# A minibinder against a Bipolaris DUF7888 protein

The site on this DUF7888 domain-containing protein from Bipolaris mixes nonpolar helix and strand surfaces with serines, exposed backbone and positively charged side chains. A binder has to cover the greasy parts without burying polar groups unpaired.

Target sequence: MSDNHVKEPNRVSKRAIASIIAGSVASVAGEQLTLALAGIVKKMLPLTEWEPAREAFTQEATMSLWNNNPDPAKWVAAVCYNQAWDVSNKSGISDVVSMKFSLGALNTDYDCMYIGKGTQFYTQGDGGFINLRYQYDDKACKYDPITGDLSC

Starting binder, 94 residues: MSKKEKLEEMKEKAEKKAEESEGKNAVIYAQWEIFVAWIEQAIDDFIDDDQAEELLEELEDLKDELVEKMKENGIDEADEFKDELDELLEEFRQ

Computed backbone of the complex, before any changes:
Amino acid sequence: MSDNHVKEPNRVSKRAIASIIAGSVASVAGEQLTLALAGIVKKMLPLTEWEPAREAFTQEATMSLWNNNPDPAKWVAAVCYNQAWDVSNKSGISDVVSMKFSLGALNTDYDCMYIGKGTQFYTQGDGGFINLRYQYDDKACKYDPITGDLSC
Amino acid sequence: MSKKEKLEEMKEKAEKKAEESEGKNAVIYAQWEIFVAWIEQAIDDFIDDDQAEELLEELEDLKDELVEKMKENGIDEADEFKDELDELLEEFRQ
């Protein structure tokens, strides 16, 4: 479980509810990220167990981002990740959209983005399916299973 | 009106706000859609009016989270969104 940003929640619901808070952007890619993530919120809200809910989120989110990729020639990967990360060059990623995913008292923030050619994405924390998911063109990118990094 | 009916009214008003922003401001549209999705789940989970205070607190927390995230990302419309959502929540409280 991610340790960042655990809030003191109001524990009023018998049913745990996942929420996603979309961030902003002025770019076409950032707008598409925002719309794609908002579009999957309804699929998340019925989920009641923290680990399966995060796995479903990372899968649904990156599938939606990938399926709605506004420029596949430029954007060769999509990622959502809730741990610290870095990139080889900031101009090689789209604007980043962040979403808070919550279930009762538990929460985590995912950063989602597109990655372009010539760019490496570095994970700095845990990379299991509850934290990290990629969709990518395997002719343009290579996944490193030891580090969890993606090189495009 | 019962509290469930007030939730349904709030949902309808939030849907109109989303519709007004669709195609104009993707961030504001997304925030209204997230709020609508929460209200829909609250309606589906609704048992009786005894839940109303706790539900209102949950909706206030959601509002705070959505507004805080927008401010962190430099979204100028965050305060206007907050004011509009506060109006809906005040109507629910009545």

All structures and binding effects here were predicted by a model, and none is an experimental result. Each trial mutated the incumbent, the best design up to that point, and was compared with it. Mutated positions always belong to the binder.

## Helices 2 and 3 along the target's strand

Trial 1 combined valine 27 to isoleucine, tyrosine 29 to arginine and leucine 62 to phenylalanine. Val27 had grazed target Val25 and Thr34, Tyr29 had rested on target Leu35, and Leu62 had no steady partner. Predicted affinity rose, and all three mutations were kept. Ile27 packed against target Gly23 and Val25, and Phe62 reached target Ile17 and Ser19, while Arg29 made no lasting contact. The larger nonpolar side chains probably filled gaps, though their contributions were not separated here.

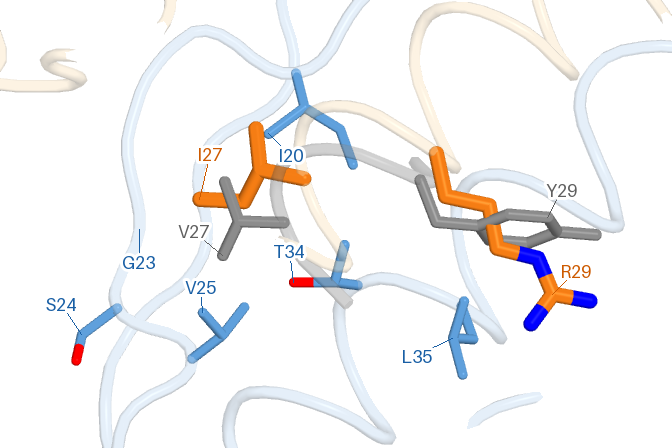
Valine 27 to isoleucine and tyrosine 29 to arginine near target Gly23, Val25 and Leu35, with old side chains gray, new ones orange and target residues blue. The close-ups each come from a single predicted structure, whose polar contacts are dashed; the text follows the consensus of the predictions, so the two can differ.

Trial 2 changed serine 21 to alanine, away from the interface in helix 1, and leucine 66 to phenylalanine, where the leucine had touched target Ser19. The pair raised predicted affinity and joined the incumbent. Phe66 also touched Ser19 and Ala21 stayed clear, so the contacts did not explain the gain. The ring may have fitted more snugly, or alanine may have steadied its helix.

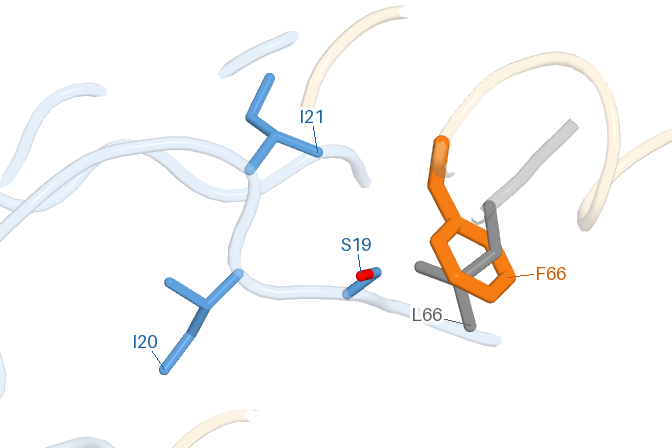
Leucine 66 to phenylalanine beside target Ser19, Ile20 and Ile21.

Trial 3 made neighboring mutations in helix 2: glutamate 33 to serine, isoleucine 34 to leucine and phenylalanine 35 to isoleucine. Glu33 had brushed target Ala38, Ile34 had lain against target Ala38 and Val41, and Phe35 had no regular target contact. Predicted affinity fell sharply. Leu34 actually added target Ser19 and Ile20, and the other two stood clear. The cost may have arisen within the binder, since serine favors helices less and Phe35 may have supported the fold.

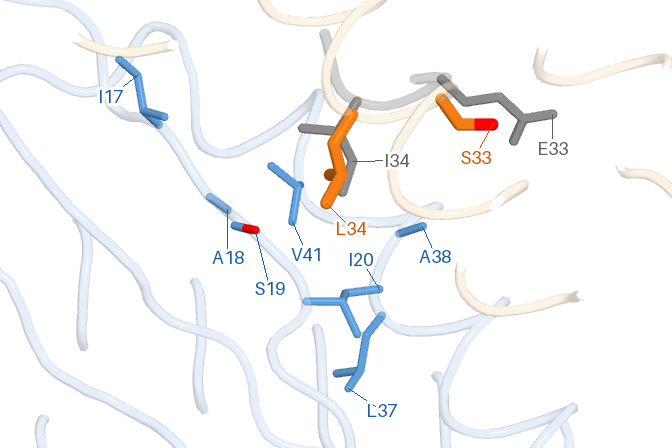
Isoleucine 34 to leucine and glutamate 33 to serine near target Ser19, Ile20, Ala38 and Val41.

Trial 4 reverted isoleucine 27 to valine, at a position then contacting target Val25 and Thr34. Predicted affinity fell. Valine touched only target Gly23, suggesting that isoleucine's extra carbon helped span the space between the target's loop and helix.

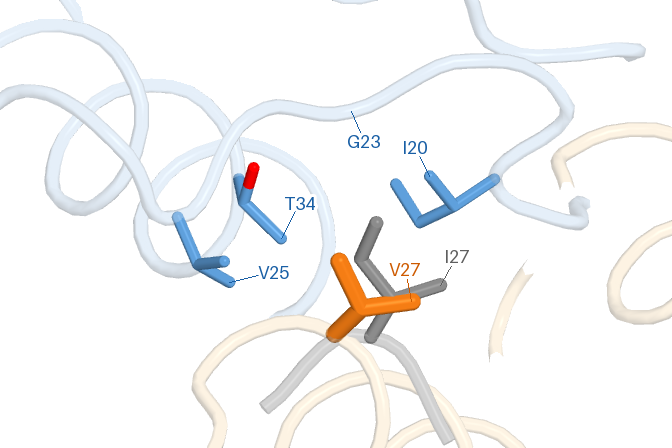
Isoleucine 27 to valine near target Gly23, Val25 and Thr34.

Trial 5 paired glutamine 31 to leucine with isoleucine 47 to aspartate. Gln31 had hydrogen-bonded to target Ser19, while Ile47, in a loop, had no consistent partner. There was a large fall in predicted affinity, and the binder could not be placed reliably. Leucine cannot supply that hydrogen bond, but the aspartate might also have disturbed the loop.

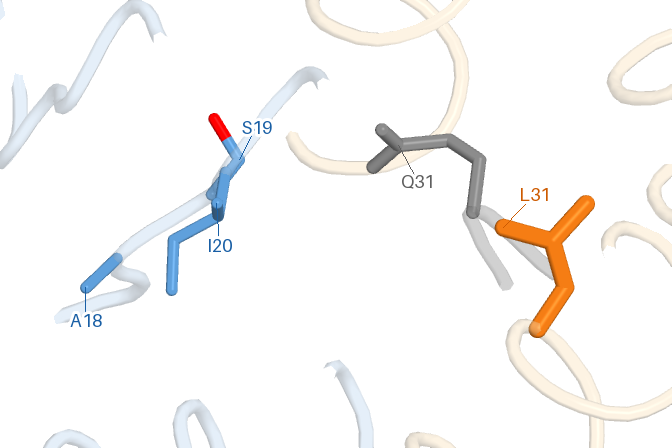
Glutamine 31 to leucine beside target Ala18, Ser19 and Ile20.

Trial 6 mutated tryptophan 38 to valine in helix 2, where the ring had contacted target Arg15, Ile17 and Leu45. Predicted affinity rose, and this design became the incumbent. Valine kept Ile17 and Leu45, while binder Ile34, Glu58 and Met70 gained target Ala18, Ile17 and Ala22, respectively. Removing bulk probably let both helices settle closer to the strand.

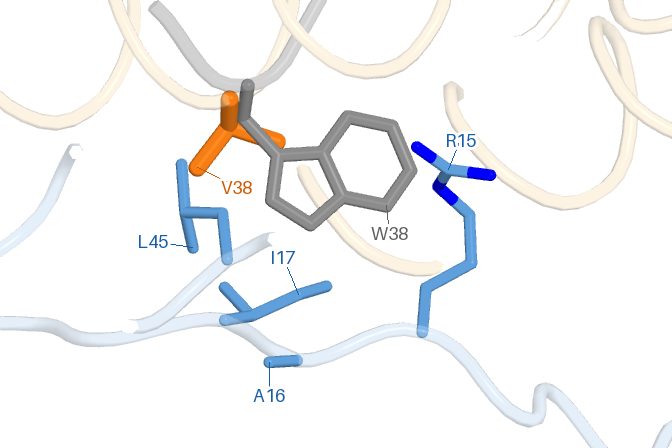
Tryptophan 38 to valine among target Arg15, Ile17 and Leu45.

Trial 7 changed phenylalanine 66 to isoleucine, the ring by then resting on target Ile20. This lowered predicted affinity greatly. Ile66 touched target Ser19 instead, binder Gln31 and Phe62 lost their packing on that serine, and binder Ile27 left Ile20. The aromatic ring seemed to keep its neighbors seated.

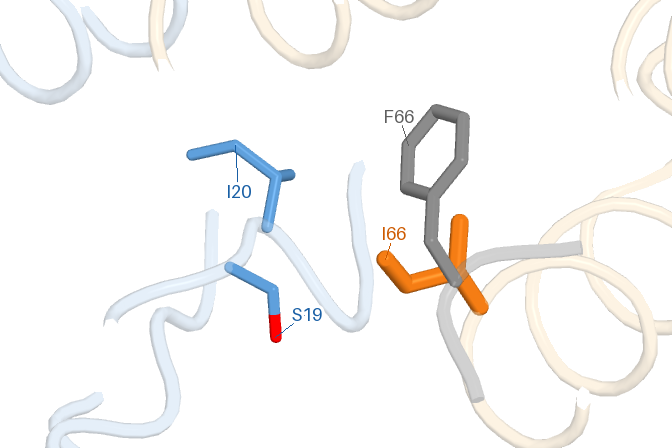
Phenylalanine 66 to isoleucine beside target Ser19 and Ile20.

## The charged rim and adjoining packing

Trial 8 brought together glutamine 41 to alanine, alanine 42 to valine and phenylalanine 62 to glutamate. Gln41 had packed on target Leu45 and Pro46, Ala42 had skimmed target Arg15, and Phe62 had covered target Ile17, Ser19, Lys100 and Ser102. Predicted affinity fell steeply, with no trustworthy binding arrangement. Lost packing at 41 and 62 was a plausible cause, but no single mutation could be blamed.

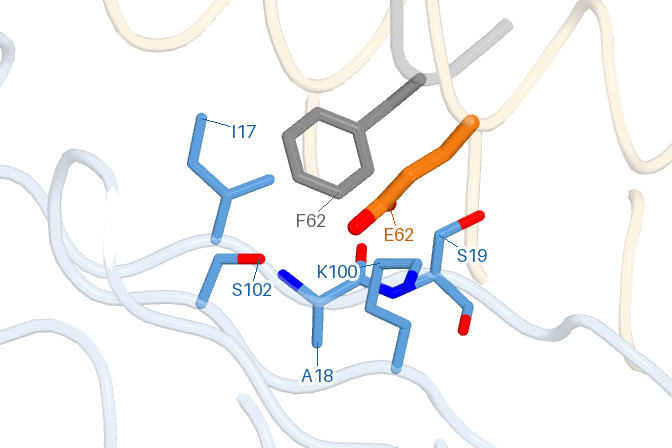
Phenylalanine 62 to glutamate, overlaid on the incumbent's pose, near target Ile17, Ser19, Lys100 and Ser102.

Trial 9 tested glutamate 40 to phenylalanine, where the glutamate had formed a salt bridge with target Lys42. Predicted affinity fell a long way, and the binder's position became uncertain. A neutral ring could not replace the charge pairing, which apparently helped anchor helix 2.

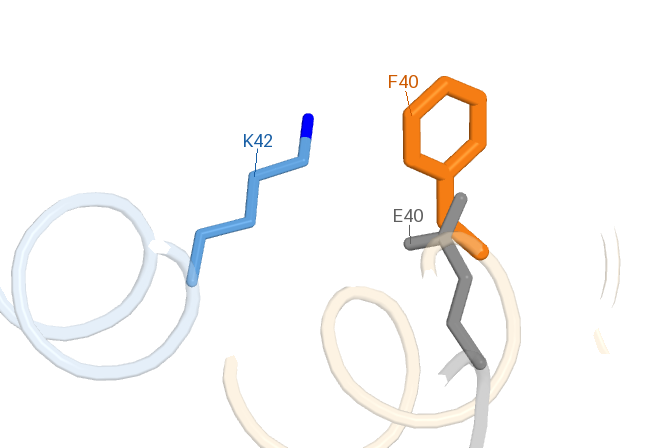
Glutamate 40 to phenylalanine beside target Lys42.

Trial 10 coupled isoleucine 27 to valine with glutamine 41 to isoleucine. Ile27 had been nestled among target Ile20, Gly23, Ser24, Val25 and Thr34, with Gln41 against target Leu45 and Pro46. The fall in predicted affinity was large, and no dependable pose emerged. Valine alone had cost less in an earlier incumbent, so the branched, nonpolar Ile41 may have added to the damage.

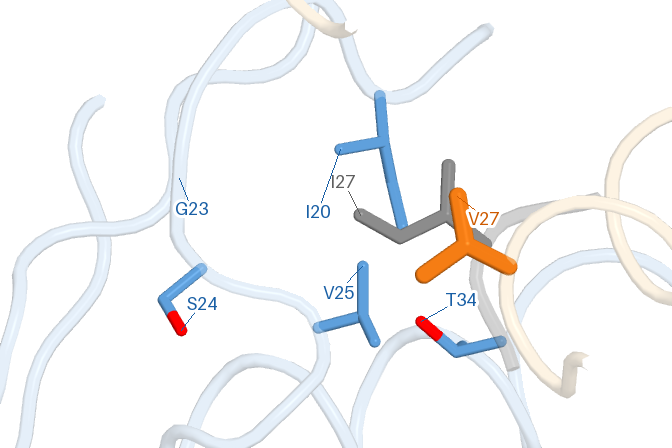
Isoleucine 27 to valine among target Ile20, Gly23, Ser24, Val25 and Thr34.

## The middle of the strand

Trial 11 combined phenylalanine 62 to tyrosine with phenylalanine 66 to isoleucine. The first ring had touched target Ile17, Ser19, Lys100 and Ser102, and the second target Ile20. Predicted affinity fell. Tyr62 kept Ile17 and Ser19 and hydrogen-bonded to the backbone of target Ala18, but Ile66 again shifted to Ser19, and binder Gln31 lost its hydrogen bond there. The loss was smaller than with Ile66 alone, so tyrosine may have partly compensated.

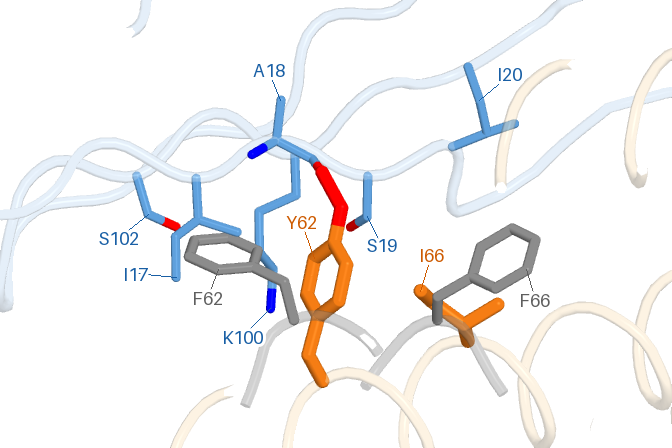
Phenylalanine 62 to tyrosine and phenylalanine 66 to isoleucine near target Ile17, Ala18, Ser19 and Ile20.

Trial 12 joined alanine 30 to valine, where the alanine had met target Thr34, with phenylalanine 62 to glutamate, at the ring spanning target Ile17, Ser19, Lys100 and Ser102. Together they lowered predicted affinity. Val30 added target Ala38, and Glu62 kept Ile17 and formed a salt bridge with Lys100, but binder Ala26 and Arg29 came off target Leu35. The charge pair may have been a poor substitute for the ring, or valine may have pushed helix 2 outward.

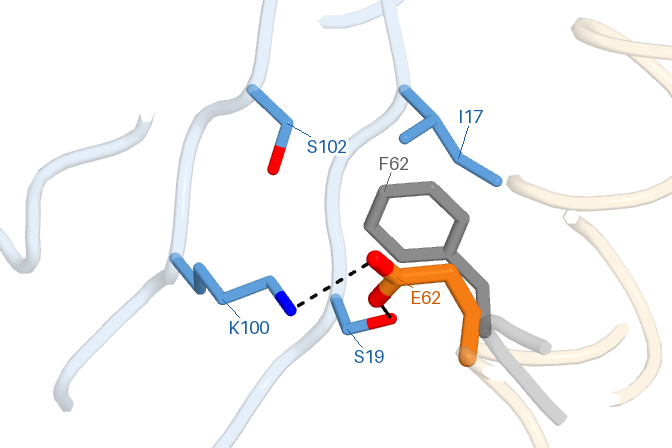
Phenylalanine 62 to glutamate near target Ile17, Ser19, Lys100 and Ser102.

Trial 13 mutated glutamine 31 to arginine. The glutamine had hydrogen-bonded to target Ser19 and the backbone of target Ile20. Predicted affinity fell substantially. Arginine retained only the backbone bond, and binder Ile27 and Ile34 lost some packing. The longer, charged side chain probably fitted this snug polar spot badly.

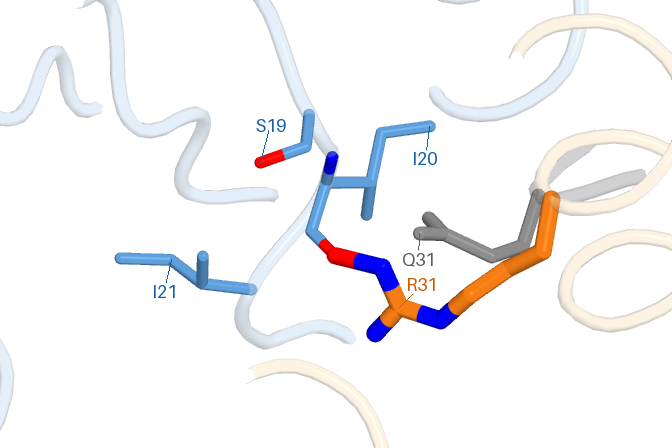
Glutamine 31 to arginine beside target Ser19, Ile20 and Ile21.

## The periphery near target Arg15

Trial 14 changed glutamate 54 to arginine, at a helix 3 position without steady target contact. Predicted affinity fell heavily, leaving no credible pose. No lost contact accounted for this, though the charge reversal may have repelled nearby target arginines.

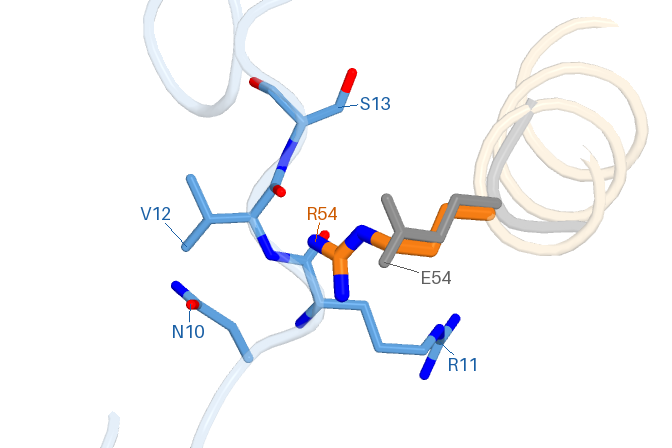
Glutamate 54 to arginine, overlaid on the incumbent's pose, near target Asn10, Arg11, Val12 and Ser13.

Trial 15 tried isoleucine 47 to leucine, at a loop residue that had lightly touched target Arg15. Predicted affinity held roughly steady, and the incumbent stayed. Leucine made the same glancing contact, as might be expected of a similar side chain at the edge.

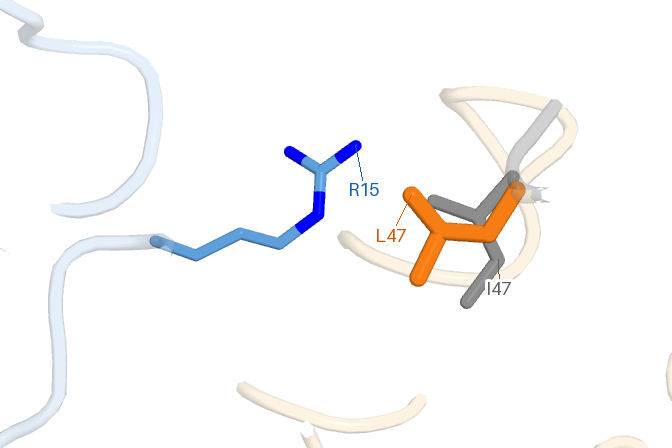
Isoleucine 47 to leucine beside target Arg15.

## The interface as a whole

The best design came from trial 6 and carried Ala21, Ile27, Arg29, Val38, Phe62 and Phe66. Its predicted affinity was far above the starting binder's, and its interface was modelled with confidence.

Final binder: MSKKEKLEEMKEKAEKKAEEAEGKNAIIRAQWEIFVAVIEQAIDDFIDDDQAEELLEELEDFKDEFVEKMKENGIDEADEFKDELDELLEEFRQ

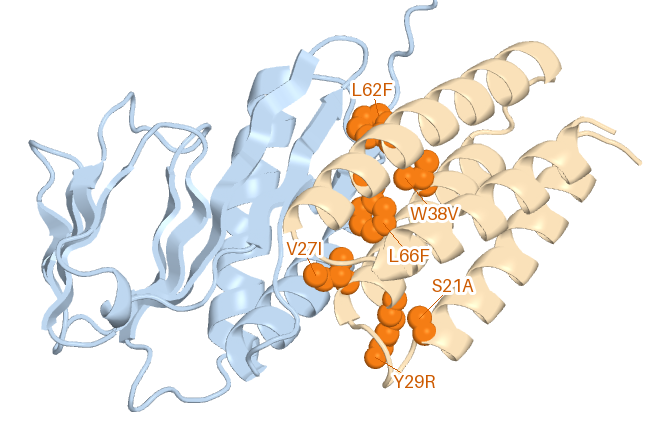
The final complex, with the target pale blue, the binder pale orange and side chains that differ from the start as orange spheres.

The predictions favor well-fitted nonpolar side chains along the target strand from Ile17 to Ala22 and the adjacent helix. In the binder, that means isoleucine at 27, a compact valine at 38 and phenylalanine at 66. Ile34, Gln41 and an aromatic ring at 62 also carry packing, although they were only changed alongside other residues.

Amid that packing, the predictions favor glutamine at binder position 31, bonded to target Ser19 and the Ile20 backbone. At the rim, binder Glu40 pairs with target Lys42, and the untested Asp45 and Glu65 pair with target Arg15 and Lys100. The models argue against shrinking 27 or 66, tryptophan's bulk at 38, arginine at 31 or 54, and giving up the negative charge at 40.